# Fitting a Minibinder to a Methionine-Bearing Strand

A methionine stood out at this site, offering a binder both a backbone for hydrogen bonding and a flexible, nonpolar side chain to lean against. It lay on a β-strand of our target, the aspartate carbamoyltransferase regulatory chain from Archaeoglobus fulgidus.

The target sequence: MRELVVSKIKEGTVIDHINAGKALLVLKILKIQPGTDLTVSMAMNVPSSKMGKKDIVKVEGMFIRDEELNKIALISPNATINLIRDYEIERKFKVSPPEVVEGVLKCPNHACISNAEREPITPKFYIKTEEMRATARCHYCGRKIENLDNYIS

The starting minibinder, 64 residues long: MNLDDLTGEEMFDLMPDVALSMIDYIPSQGDTGTMEAELTYRQETYRISVEYDRGAKFINIKRI

Structure prediction before any mutation:
């Protein structure tokens, strides 16, 4: 078994225990600065004693922000974040799925006041977290989202 | 386009089709192999390496 993604990096973020198949969505959520010496490594559909199969994303030279953490928690509630400095894990923690999010999800109901063309109200959703996934309900119109992947904004 | 807000999906949307097909390739259970490509993004050159090993896939994107 190759250990490509777990190789030491000088500094950056390693996101482990991503639901298998969601590494590219995690990468989509991350903010990449222009002109950075950014190195991205991904391991997809690899064995995990914890999950059976998992994905891993490693981004050298970038430290994940709170906004990104909230989005990742919605699509992979068991994800583990490793912050690396000087080739050492400085901080390791599990994502904490929020109970309420604002400005993170887009409501699928086109008639919702949060989707108004003029002065849209910031979306607000109540989150229900299960072992492997999260679902959401809109505060304003009550619309439920069973799979959040396509509604992260 | 706001460069400070570029996501990984936006990065992939700017890649040549051949690079995207490398990343999306789904190997069979018995397959092993490697693929490489280069892409230019905002005047930087990146090497994409994909290594697959019997259902697992390891991708590295690095500036060269």
């Amino acid at each position: 078994m190759r250990e490509l993604v777990v190789s030491k990096i000088k500094e950056g973020t390693v996101i482990d225990h991503i639901n298998a198949g969601k590494a590219l969505l995690v990468l989509k959520i991350l903010k990449i600065q222009p002109g950075t010496d950014l190195t991205v490594s991904m391991a997809m559909n690899v064995p995990s004693s914890k999950m059976g199969k998992k994905d891993i994303v490693k981004v050298e030279g970038m430290f994940i922000r709170d906004e990104e953490l909230n989005k990742i928690a919605l699509i992979s509630p068991n994800a583990t974040i490793n912050l690396i400095r000087d080739y050492e894990i400085e901080r390791k923690f599990k994502v904490s799925p929020p109970e309420v999010v604002e400005g993170v999800l887009k409501c699928p109901n086109h008639a919702c006041i949060s989707n108004a063309e003029r002065e849209p109200i910031t979306p607000k959703f109540y989150i229900k977290t299960e072992e492997m996934r999260a679902t959401a309900r809109c505060h304003y119109c009550g619309r439920k989202i069973e799979n959040l992947d396509n509604y992260i904004s | 386009m706001n460069l400070d807000d570029l996501t990984g999906e936006e990065m992939f949307d700017l890649m040549p089709d051949v690079a995207l097909s490398m990343i999306d390739y789904i190997p069979s259970q018995g397959d092993t192999g490697t693929m490489e490509a280069e892409l230019t993004y905002r005047q930087e050159t990146y090497r994409i390496s994909v290594e697959y090993d019997r259902g697992a896939k390891f991708i590295n994107i690095k500036r060269i």

Every structure and every verdict on binding here came from computation, not experiment.

That methionine was target Met44. In the starting model, the binder's third strand ran alongside it, with binder Lys57, Ile59 and Ile61 pairing backbone to backbone with target Met44, Met42 and Val40. Binder Glu51 formed a salt bridge with target Arg2, and the binder's first helix rested against target Leu24 and Leu27. A script chose the substitutions, and each design was built on and compared with the best so far, the current lead.

## 1. A56R

The substitution A56R was predicted to be deleterious and was dropped. Binder Ala56, at the start of the third strand, had only grazed target Met44, Asn45 and Val46. With arginine there, the binder could not be placed reliably. A long, charged side chain may have suited that uncharged patch poorly.

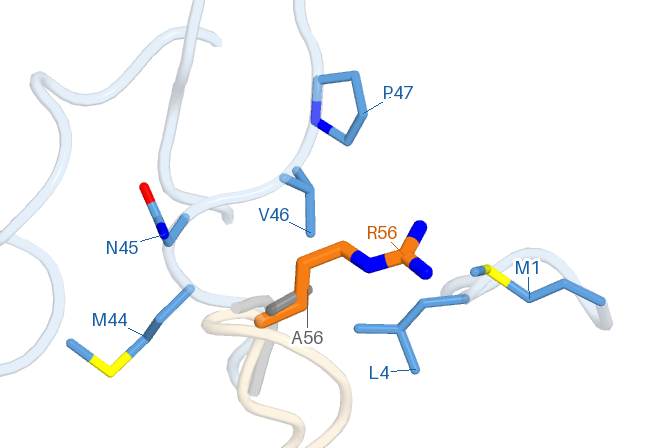
A56R near target Met44, Asn45 and Val46, with the old side chain in gray, the new one in orange and target residues in blue. Only one of the repeated predictions is pictured each time, with dashes for its possible hydrogen bonds; a bond that most other predictions lack is treated as absent in the text.

## 2. F58M and K62V

The design combining F58M and K62V ranked lower, and neither substitution was kept. On the binder's third strand, Phe58 had nestled against target Leu4, Ala43 and Val46, while Lys62 had brushed target Leu38 and Thr39. No dependable complex emerged afterward. Losing a flat ring from a nonpolar patch was a plausible cause, but the two effects could not be separated.

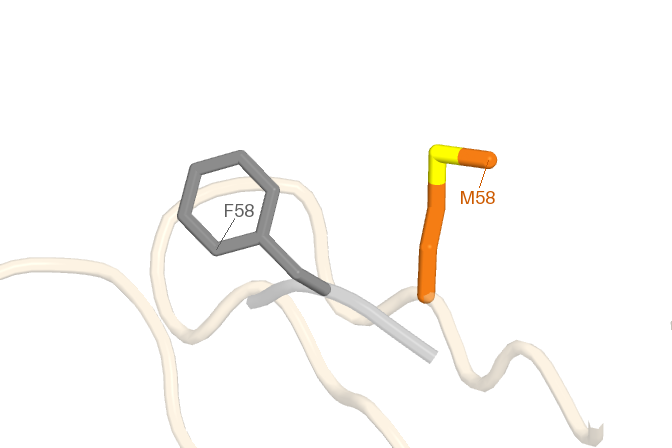
F58M, with the old binder laid onto the new pose and no target residue close enough to draw.

## 3. G55H

With G55H, the modelled interface deteriorated, so glycine stayed. Binder Gly55, in the loop before the third strand, had hydrogen-bonded through its backbone to target Asn45, whereas the histidine design found no convincing position. Glycine allows backbone angles that other residues resist, and this turn may have needed them.

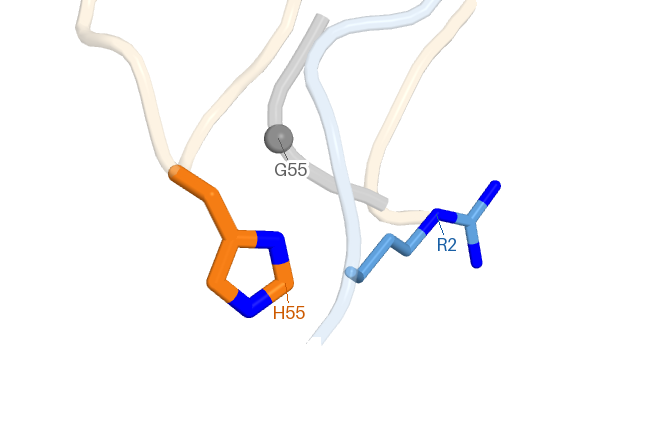
G55H and target Arg2, with the old binder laid onto the new pose.

## 4. T7S

T7S was predicted to be neutral and was not carried forward. Binder Thr7, in a loop, had skimmed target Leu30, and serine sat just as lightly by Leu30 and Ile32. Elsewhere, gains such as binder Met11 meeting target Ile32 came with binder Phe58 leaving target Leu4. Threonine's extra methyl group apparently mattered little.

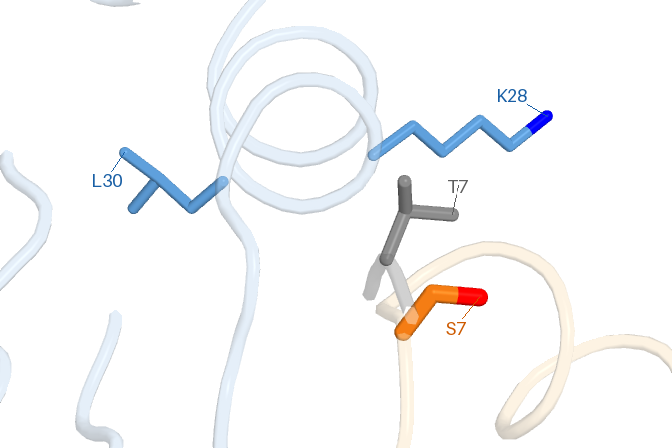
T7S beside target Lys28 and Leu30.

## 5. K57I

The K57I design ranked slightly higher and became the current lead. Binder Ile57 kept the backbone hydrogen bond with target Met44 but lacked lysine's packing against it. The whole binder also shifted: its Leu20 reached target Leu24, its Phe12 left target Leu24 and Leu27, and its Leu6 lost a backbone bond with target Ile32. These contacts did not obviously explain a gain, though β-branched isoleucine favors strands and may have steadied this one.

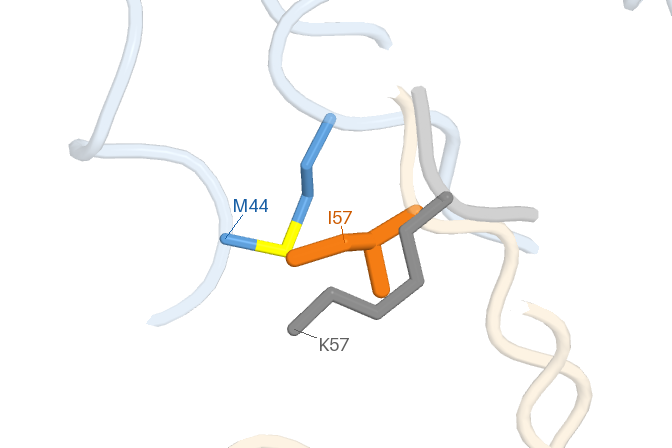
K57I beside target Met44.

## 6. F58Y

F58Y was predicted to be slightly deleterious and was set aside. In the current lead, binder Phe58 lay against target Arg2, Ala43 and Val46. Tyrosine retained those neighbors and added target Val5, while other contacts appeared elsewhere. Its hydroxyl may have brought little to a largely nonpolar patch, but the contacts did not explain the small decline.

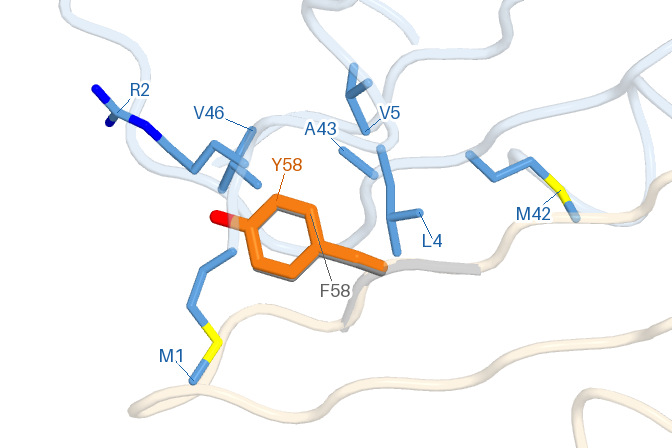
F58Y among target Arg2, Val5, Ala43 and Val46.

## 7. I59F

The design carrying I59F ranked lower and was discarded. Binder Ile59, in the middle of the pairing strand, had engaged target Met42 through both backbone and side chain. Phenylalanine left the binder's placement uncertain. Both residues are hydrophobic, so shape was the likelier problem, with the rigid ring perhaps too bulky to let the strands meet.

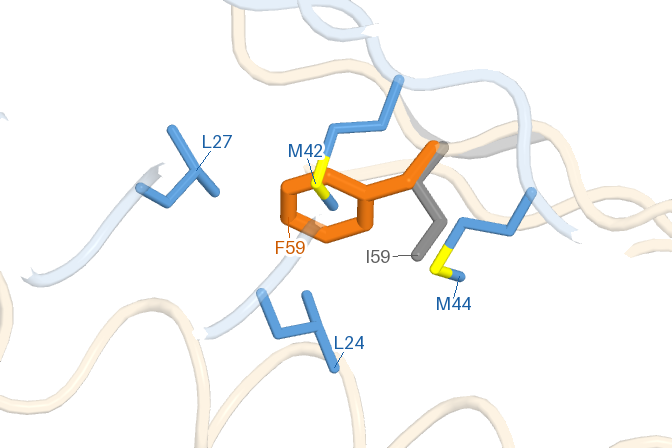
I59F with target Leu24, Leu27, Met42 and Met44.

## 8. E51Y

After E51Y, the modelled interface deteriorated slightly, and glutamate was retained. Binder Glu51, on the second strand, had paired its negative charge with target Arg2, while tyrosine found no lasting partner. New contacts elsewhere, including binder Pro16 with target Met42, apparently fell short of replacing the salt bridge.

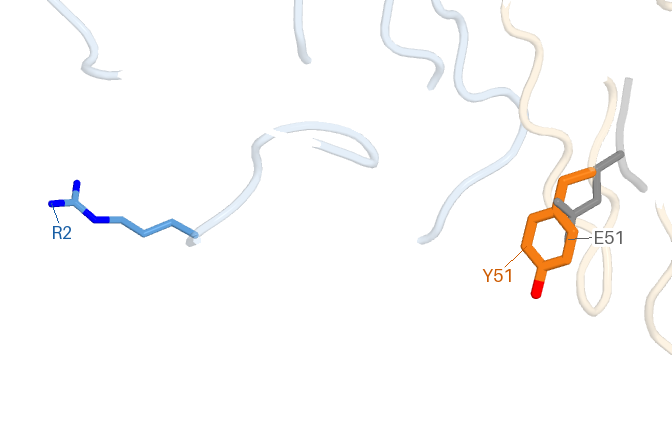
E51Y beside target Arg2.

## 9. Y46I and K62L

Together, Y46I and K62L were predicted to be beneficial, and both entered the current lead. Binder Tyr46, on the second strand, had grazed target Pro34 and Gly35, whereas isoleucine made no consistent contact. Binder Leu62, like the lysine before it, only brushed target Leu38 and Thr39. Farther away, binder Pro16 settled against target Lys28. This design alone could not assign the credit to either substitution.

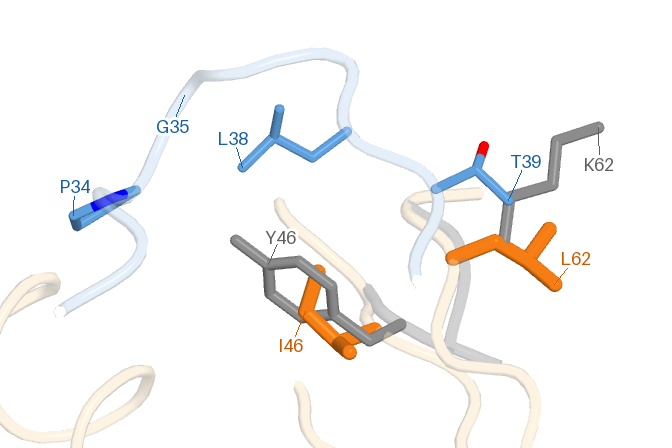
Y46I and K62L with target Pro34, Gly35, Leu38 and Thr39.

## 10. L62K

The reversal L62K left the ranking about the same, so the current lead kept leucine. Binder Lys62 leaned on target Thr39, binder Phe12 changed partners along the target's loop, and binder Asp17 lost a salt bridge with target Lys28. Because the preceding gain survived without leucine, Y46I appeared to be its source.

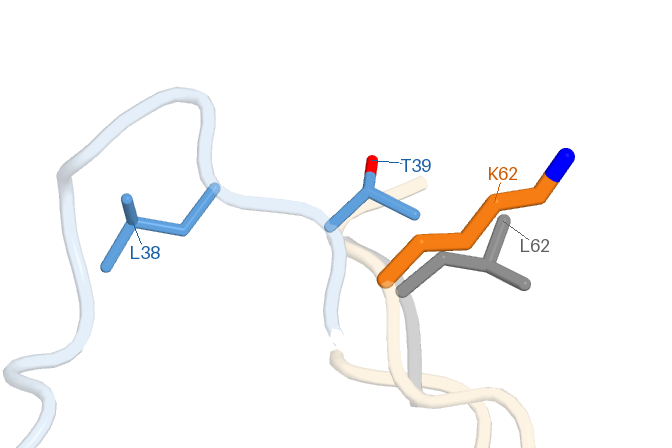
L62K beside target Leu38 and Thr39.

## 11. I46Y

The other reversal, I46Y, ranked far lower, and isoleucine stayed. Binder Ile46 had no regular target partner, yet restoring tyrosine left no trustworthy model of the complex. Isoleucine may have supported the binder's own strand or left more room by the target's loop. Still, earlier designs had accommodated Tyr46 alongside Lys62, and the contacts did not explain so large a fall.

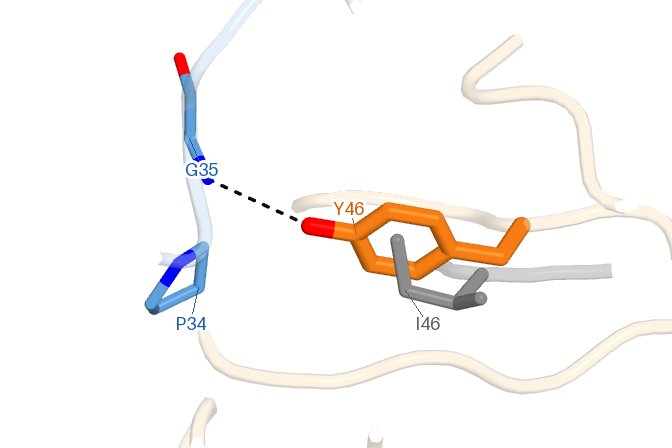
I46Y near target Pro34 and Gly35.

## 12. A56Q

With A56Q, the modelled interface improved slightly, and the substitution was adopted. Where binder Ala56 had scarcely reached target Met44, Asn45 and Val46, glutamine rested against Val46. Its extra length probably helped. Arginine had fared worse here, albeit in the starting design, which suggested a preference for moderate reach without charge.

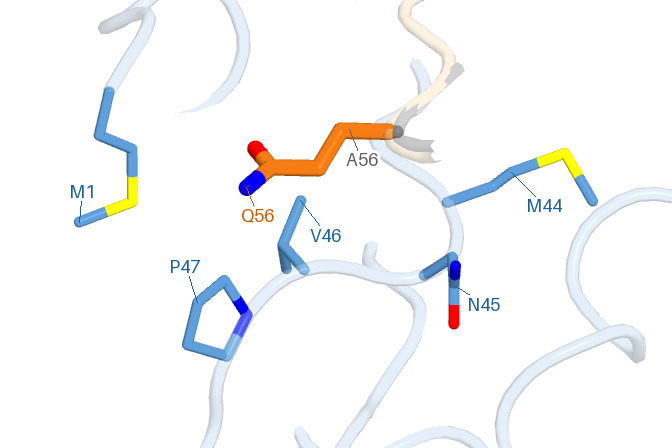
A56Q with target Met44, Asn45, Val46 and Pro47.

## 13. F58Y

Tried on this newer lead, F58Y was predicted to be neutral, and phenylalanine remained. Either ring contacted target Arg2, Ala43 and Val46. Binder Ile59 and Ile61 gained nonpolar contacts without lifting the ranking. Across both backgrounds, tyrosine seemed to fit, but its hydroxyl offered no advantage.

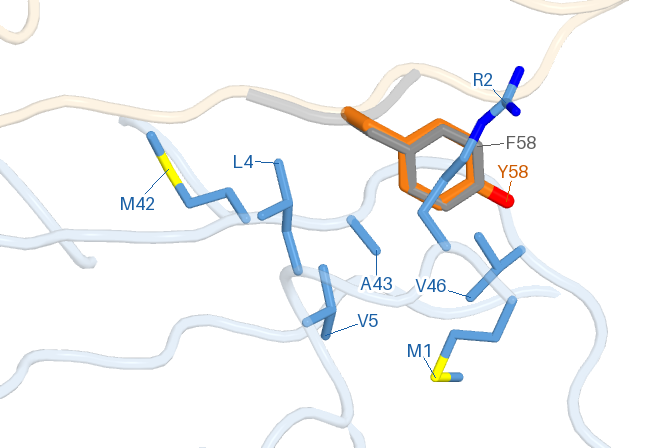
F58Y with target Arg2, Leu4, Ala43 and Val46.

## 14. N60H and L62K

The design pairing N60H with L62K ranked higher and took over as the current lead. On the third strand, binder Asn60 had hydrogen-bonded to target Ser41. Histidine preserved that bond, added one to the backbone of target Val40, and lay against target Met1 and Leu4. Binder Lys62 stayed at the fringe of target Leu38 and Thr39, while binder Ser49 and Ile57 gained packing with target Met1 and Met44, respectively.

Histidine's ring offers both polar atoms and a flat surface, a plausible match for this mixed patch. Since L62K alone had been neutral earlier, N60H was the likelier contributor, although it was never tested by itself.

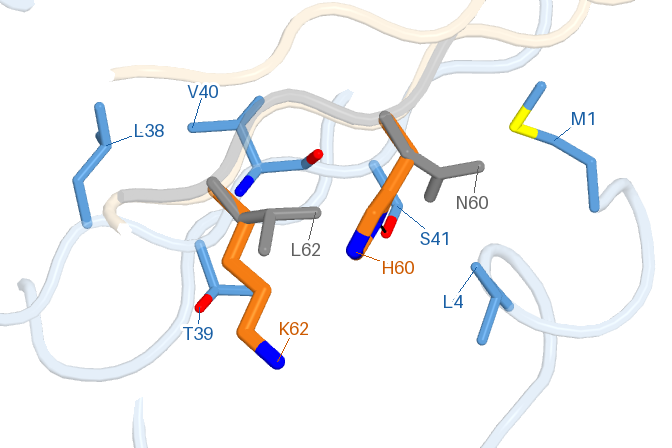
N60H and L62K with target Met1, Leu4, Leu38, Thr39, Val40 and Ser41.

## 15. E9L

E9L left the ranking essentially unchanged and was not kept. Binder Glu9, in the first helix, had skirted target Pro34, and leucine instead met target Gln33. Binder Arg63 gained contacts with the same loop, but binder Phe12 left Gln33, and the salt bridge to target Lys28 and Ile57's packing with target Met44 disappeared. The gains and losses may simply have cancelled.

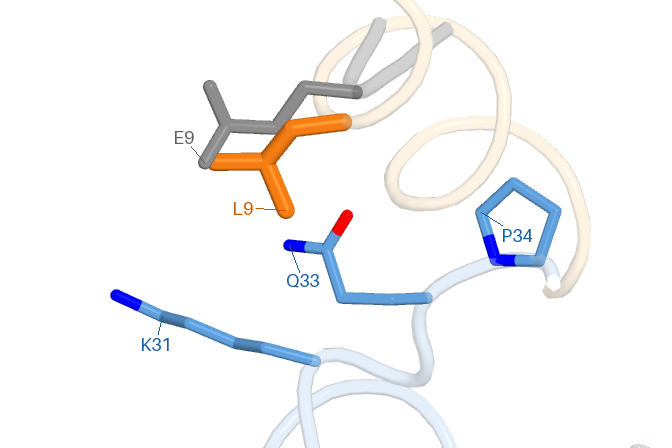
E9L near target Lys31, Gln33 and Pro34.

## What this target wanted

The best overall was design 14, carrying Y46I, A56Q, K57I and N60H. It ranked far higher than the start, although its predicted interface was only moderately confident.

Its sequence: MNLDDLTGEEMFDLMPDVALSMIDYIPSQGDTGTMEAELTYRQETIRISVEYDRGQIFIHIKRI

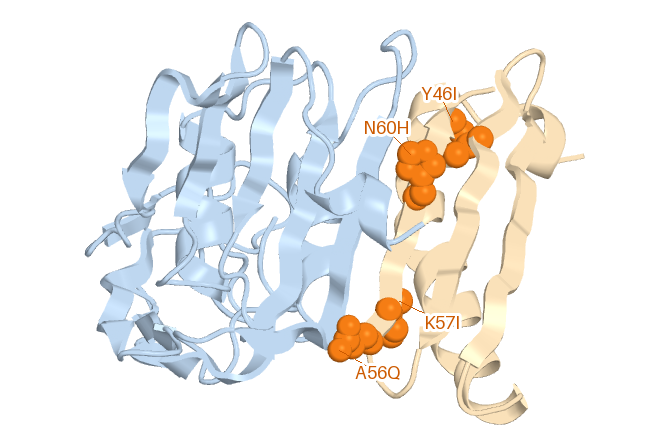
The whole final complex, with the target in pale blue, the binder in pale orange and side chains that differ from the start as orange spheres.

The predictions favored a binder whose third strand paired with the target's backbone from Leu38 to Met44. Along that binder strand, they favored β-branched isoleucine at 57 and 59, uncharged glutamine at 56, phenylalanine at 58 and probably histidine at 60, for packing and hydrogen bonding together. Position 62 accepted lysine or leucine.

Around the strand, the models preferred glycine at binder position 55, isoleucine at 46, which finally rested against target Leu38, and an acidic residue at 51, which joined binder Asp53 in pairing with target Arg2. The binder's helix covered target Leu24, Leu27 and Leu38 with nonpolar side chains, though substitutions never tested those residues.

The predictions argued against arginine at 56, histidine in the glycine turn, aromatic bulk at 46 or 59 and, more mildly, giving up the charge at 51. Extra contacts alone were no guarantee of better predicted binding.